The surface that the binder covers on this target, a four helix bundle protein, is almost entirely helical. Leucine, alanine, phenylalanine and cysteine side chains give it a nonpolar patch, with charged and polar residues close by.

Target sequence: MGRDFHKLKIFNLSYAFLLDVYRFLPNLPEFEFRNIFSQLQRAATSVVLNIVEGSSSMSNKVFLNHLNYSYGSCKEVEVLLLLCFDLGYIEKDLFSDLSSCLEELKASLFLFMRSVDKEIFLKKNNYALV

Starting nanobody (VHH): QVQLVESGGGLVQAGGSLRLSCAASGRTSSIYAMGWFRQAPGKERDIVAAILVSNDFTYYADSVKGRFTISRDNAKNTVYLQMNSLKPEDTAVYYCNANRSLFFLLRGKGSWGQGTQVTVSS

Predicted complex (target, then binder):
């Protein structure tokens, strides 16, 4: 099952987004470093790491489970960015840009999850005559 | 602080090929992604292709997949767009773009070159 995660579109998009989050993080006020800062950092990193961990599996079912965790982390980032915006930590233009980037990442990840799920379904139907 | 210079545009017949080049100079250490956009008369500037400078991961607009190839020189901050099977609808000014963020590049943010005209006649 030689899944080279470096070649996966969702890895490259999630990693690129993680870099964008890291470039924003230092703009947070110091009293948030143990709260919003750490939560946003962890959530954005988890998006990437779950893709990588799942890609090492020979099982598409295990892979899909990790991708579900990655998608959940995207939703956590979404809420944390919204919170940053509502609290005035992030300017409107940067918030709009990061939110749009996250939506593109979520859409790509969702489509990839559907393709993996479709593979599981097709293999299941092929067992009927063995 | 990044300067981008496009070259290679011109007039070509439908079905023909062109190769565009974009040389980056100045503060190039901040570049993570480079790409090509195009703008036809009366239309917005649209993404054509992008490439990551670290691992050569490529991104293509659906309208050019299979016909256009983005690449770069390993030793230089130069990106190329090989355009094959050109159609009249590919007629546009082609712009090079560079950014420290792939996503911001894809949304048309970053440093721009001056553009190079590509005209495809029927």

Each chain is numbered sequentially, with no antibody numbering scheme. All structures and binding effects here are computed predictions, not experimental measurements.

The starting design is the first reference, the running best on which each trial is built and against which it is judged. Most of its contacts come from CDR3, with others from Y32 in CDR1 and from N55 and F57 in CDR2. Mutations are always in the binder.

Trial 1 combines S101G and F104S in CDR3 and is expected to reduce affinity greatly. In the reference, S101 hydrogen bonds to target D20, and F104 rests on target L94, D97, L98 and C101. The variant cannot be placed reliably, but losing both a hydroxyl and a large nonpolar ring is a plausible cause.

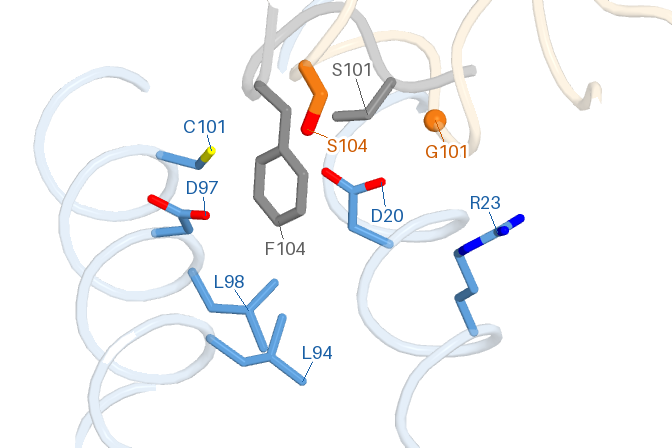
S101G and F104S near target D20, L94, D97, L98 and C101, with old side chains gray, new ones orange and target residues blue. These views use one predicted model apiece and draw its polar contacts as dashes; the text goes by what most predictions agree on, which may be fewer bonds.

Trial 2, F57Y, is expected to leave affinity about the same. Either ring lies against target K9 and N12, and the added hydroxyl finds no new partner. Elsewhere, binder F104 loses touch with target L98. The mutation is not kept.

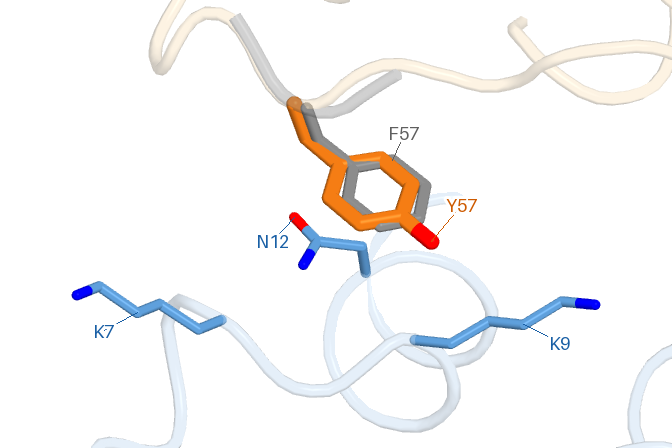
F57Y beside target K7, K9 and N12.

In trial 3, Y32N with F104L is expected to reduce affinity sharply. The mutations remove the rings that met target L19 and the patch around target L98. No dependable pose emerges, and their effects cannot be separated.

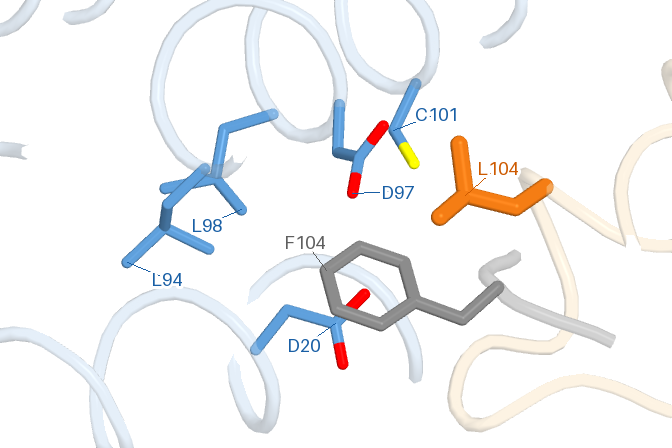
F104L with target L94, D97, L98 and C101.

Trial 4 makes Y32K alone, and a large reduction in affinity is expected. The lysine's contacts are uncertain, but a flexible, charged chain is probably a poor substitute for a ring lying on target L19.

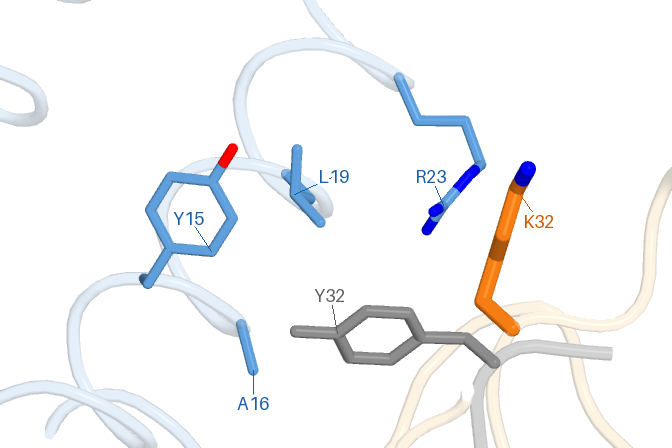
Y32K near target Y15, A16, L19 and R23.

N55G and R100T, paired in trial 5, are expected to reduce affinity greatly. N55 hydrogen bonds to target N12, while R100 in CDR3 leans on target R23 and shares a backbone hydrogen bond with it. Threonine would end the close approach of two positive charges, yet any relief seems outweighed, and the variant has no settled pose.

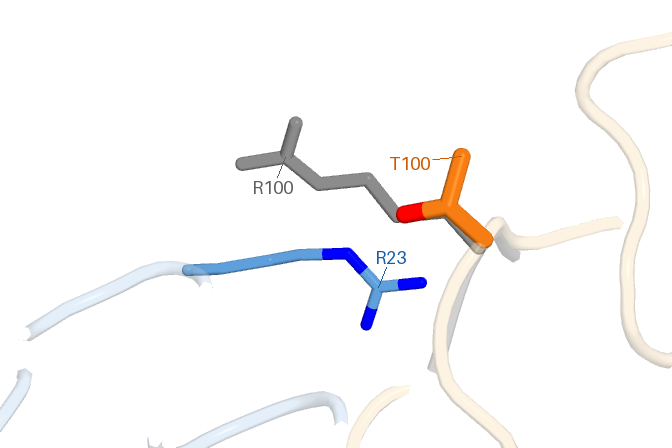
R100T next to target R23.

Trial 6 brings Y59I and L102I, which are expected to reduce affinity. Y59 in CDR2 only grazes target K9, and L102 in CDR3 sits on target A16. Isoleucine branches nearer the backbone than leucine and may fit less well, though with two mutations and no trustworthy pose this is conjecture.

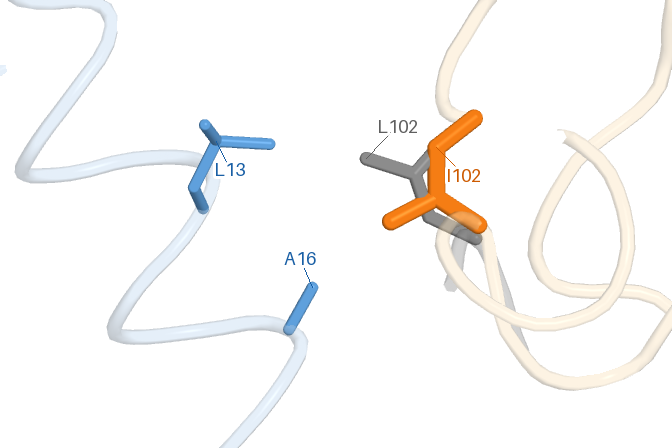
L102I beside target L13 and A16.

For trial 7, Y32R with K109D, the expected reduction in affinity is large. Y32 lies on target L19, and K109 in CDR3 forms a salt bridge with target D97. The new contacts are unresolved, but the ring is gone and aspartate could turn the attraction into repulsion.

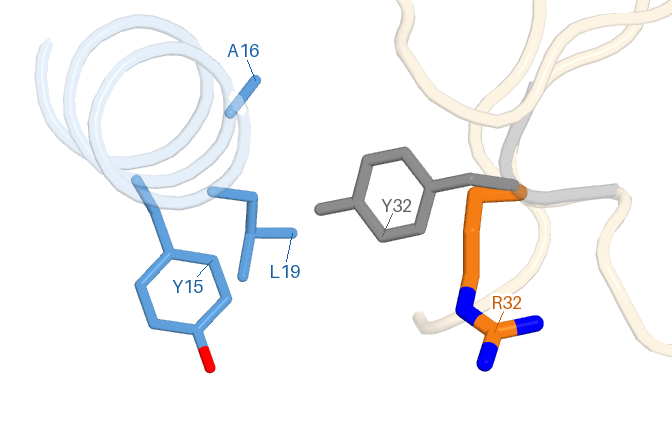
Y32R, laid onto the earlier pose, near target Y15, A16 and L19.

Trial 8, R107Y in CDR3, is expected to enhance affinity. The arginine touched target S100, whereas the tyrosine lies against target L13 and E104 and hydrogen bonds to the latter. A ring tipped with a hydroxyl appears well suited to a spot where nonpolar and acidic residues meet.

The pose also shifts. Binder Y32 moves from target L19 to R23, binder F57 leaves target K9 and gains Y15 and L19, and binder N55 loses its hydrogen bond to target N12. The benefit may therefore not be purely local. The R107Y design becomes the reference.

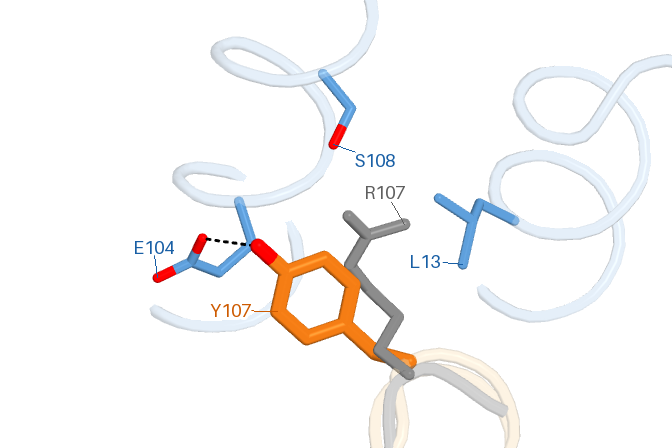
R107Y with target L13, E104 and S108, the old binder laid onto the new pose.

Trial 9 adds Y32K and F57Y and is expected to reduce affinity steeply. In this reference Y32 rests on target R23, and F57 on target Y15 and L19. The variant's placement is unclear, but trial 4 casts suspicion on the lysine, which could now also be repelled by target R23.

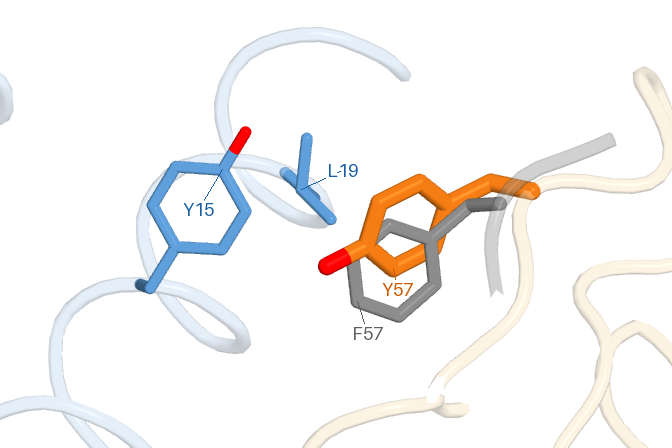
F57Y beside target Y15 and L19.

Trial 10 adds F57Y and F104L and is expected to enhance affinity greatly. Y57 keeps the contacts with target Y15 and L19. Where F104 touched target S100 and C101, L104 meets D97, L98 and C101. Binder R100 trades a salt bridge with target D97 for one with E91 and gains target L94. Binder F103 gains target L102 and loses E104, and binder L102 loses target L19.

The smaller leucine may let CDR3 settle more snugly, but neither mutation is isolated here, since trial 2 tested F57Y in a different pose. Both are carried forward with R107Y in the new reference. Each also appeared in a losing pair, so a poor result for a pair need not condemn both members.

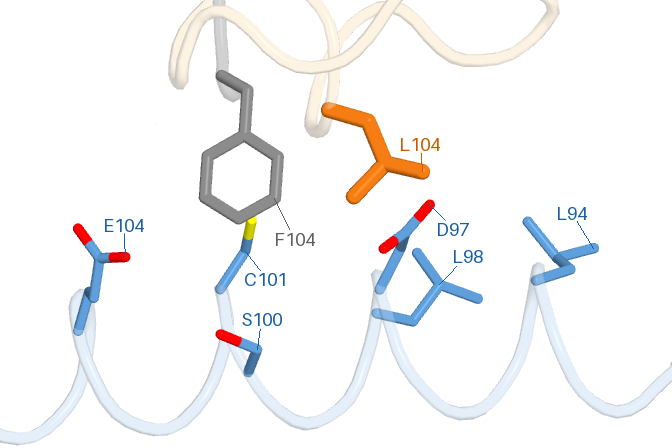
F104L among target L94, D97, L98, S100 and C101.

With S101N and L102F, trial 11 is expected to reduce affinity greatly. Target D20 takes hydrogen bonds from S101 and the backbone of binder L102, whose side chain covers target A16. Both replacements are bulkier and may crowd this arrangement, although no reliable structure shows it.

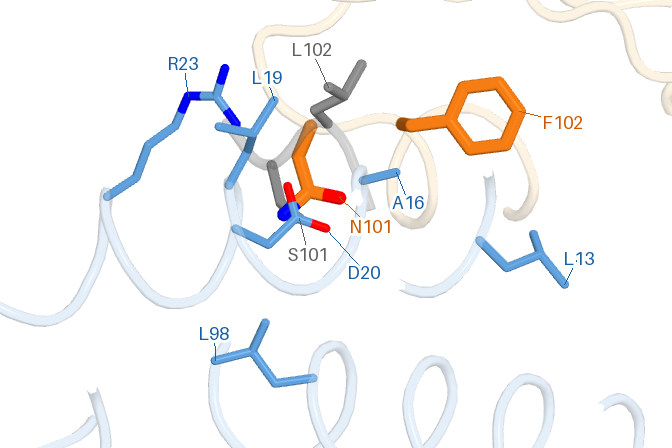
S101N and L102F near target A16, L19, D20 and R23.

A large reduction in affinity is expected from trial 12's F103Y.

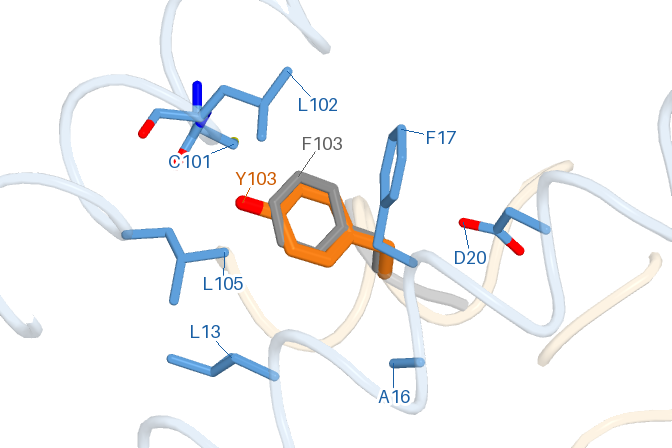
F103Y, laid onto the earlier pose, among target L13, A16, F17, D20, C101, L102 and L105.

Trial 13 pairs Y59V with L102K and is expected to reduce affinity sharply. Y59 now contacts target N12, which valine may not reach, and lysine would bring a charge to the nonpolar target A16. Either could explain the lack of a convincing pose. Burying a polar group is also the likely fault in trial 12, which likewise has no clear pose. F103 is surrounded by target L13, A16, F17, C101, L102 and L105, with its backbone hydrogen bonded to target D20, and this nonpolar pocket probably offers a hydroxyl neither room nor a partner.

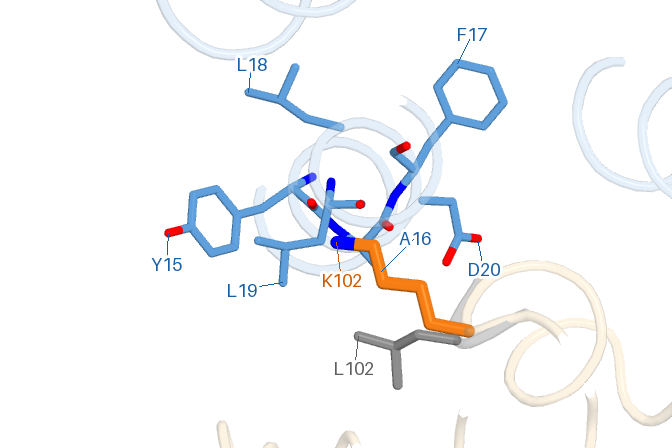
L102K, laid onto the earlier pose, near target A16, L19 and D20.

In trial 14, L102H and L104H are expected to reduce affinity greatly. The first leucine covers target A16 and the second target D97, L98 and C101. The histidines cannot be located with confidence, but their flat, polar rings presumably match these surfaces less well.

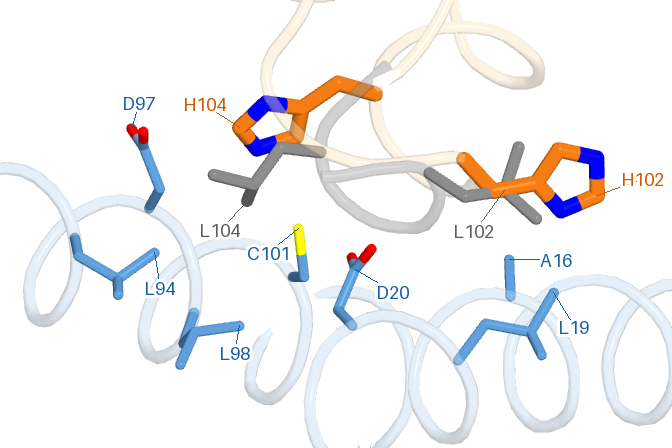
L102H and L104H with target A16, D20, D97, L98 and C101.

Trial 15 makes R100K, with a steep expected reduction in affinity. R100 forms a salt bridge with target E91 and lies along target L94. Lysine keeps the charge yet yields no firm pose, suggesting that arginine's reach or its broad guanidinium group matters.

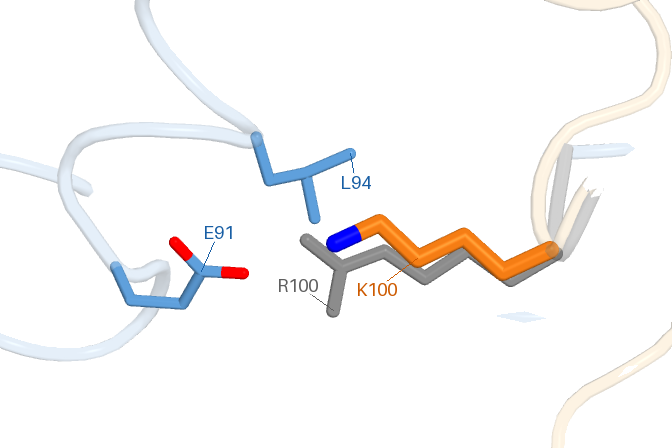
R100K, laid onto the earlier pose, beside target E91 and L94.

L104I, in trial 16, is expected to reduce affinity. Both isomers touch target D97, L98 and C101, so the contacts do not explain the loss. The position of the branch may alter the fit.

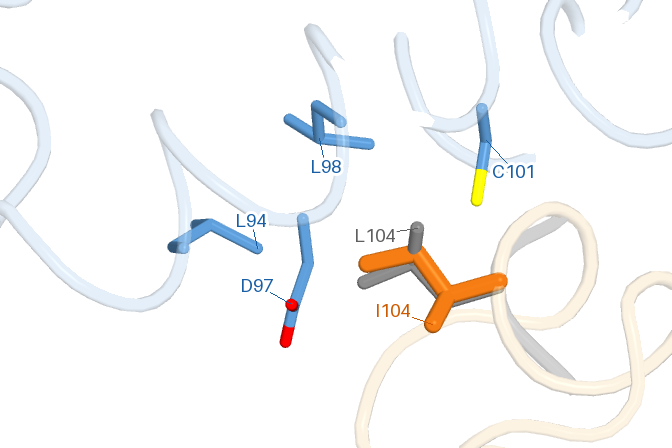
L104I with target L94, D97, L98 and C101.

Trial 17, Y32I, is expected to reduce affinity greatly. Tyrosine rests on target R23, whereas isoleucine keeps no consistent contact with the target. Since lysine also fares badly here, the long, flat ring seems to offer something that neither a charged nor a shorter nonpolar chain supplies.

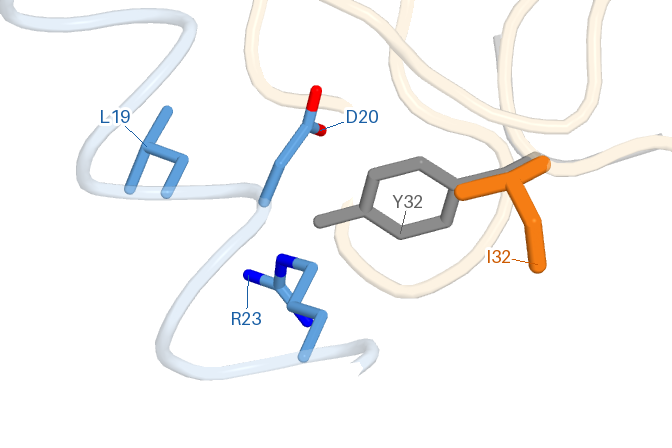
Y32I near target L19, D20 and R23.

The best design overall is that of trial 10, carrying F57Y, F104L and R107Y. Its interface is modelled with confidence, and its predicted affinity is far better than that of the start.

Final sequence: QVQLVESGGGLVQAGGSLRLSCAASGRTSSIYAMGWFRQAPGKERDIVAAILVSNDYTYYADSVKGRFTISRDNAKNTVYLQMNSLKPEDTAVYYCNANRSLFLLLYGKGSWGQGTQVTVSS

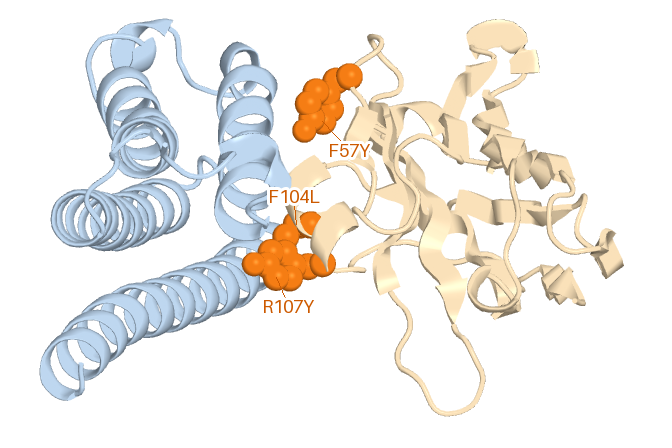
The final complex, with the target pale blue, the binder pale orange and the side chains changed by F57Y, F104L and R107Y as orange spheres.

For this target, the predictions favor a CDR3 with a closely fitted nonpolar center: binder F103 in the pocket around target F17, binder L102 over target A16, and leucine rather than isoleucine at binder position 104. Polar contacts frame it, with binder S101 and the neighboring backbone bonding to target D20, and binder R100 reaching target E91. They also favor aromatic rings nearby: binder Y107 on target L13 and E104, binder Y32 on target R23, and binder Y57 on target Y15 and L19.

In the binder, the predictions argue against a hydroxyl on the ring at 103, lysine at 100 and loss of the ring at 32. Larger residues at 101, bulkier or polar ones at 102 and polar ones at 104 also look unfavorable, though that evidence comes only from paired mutations.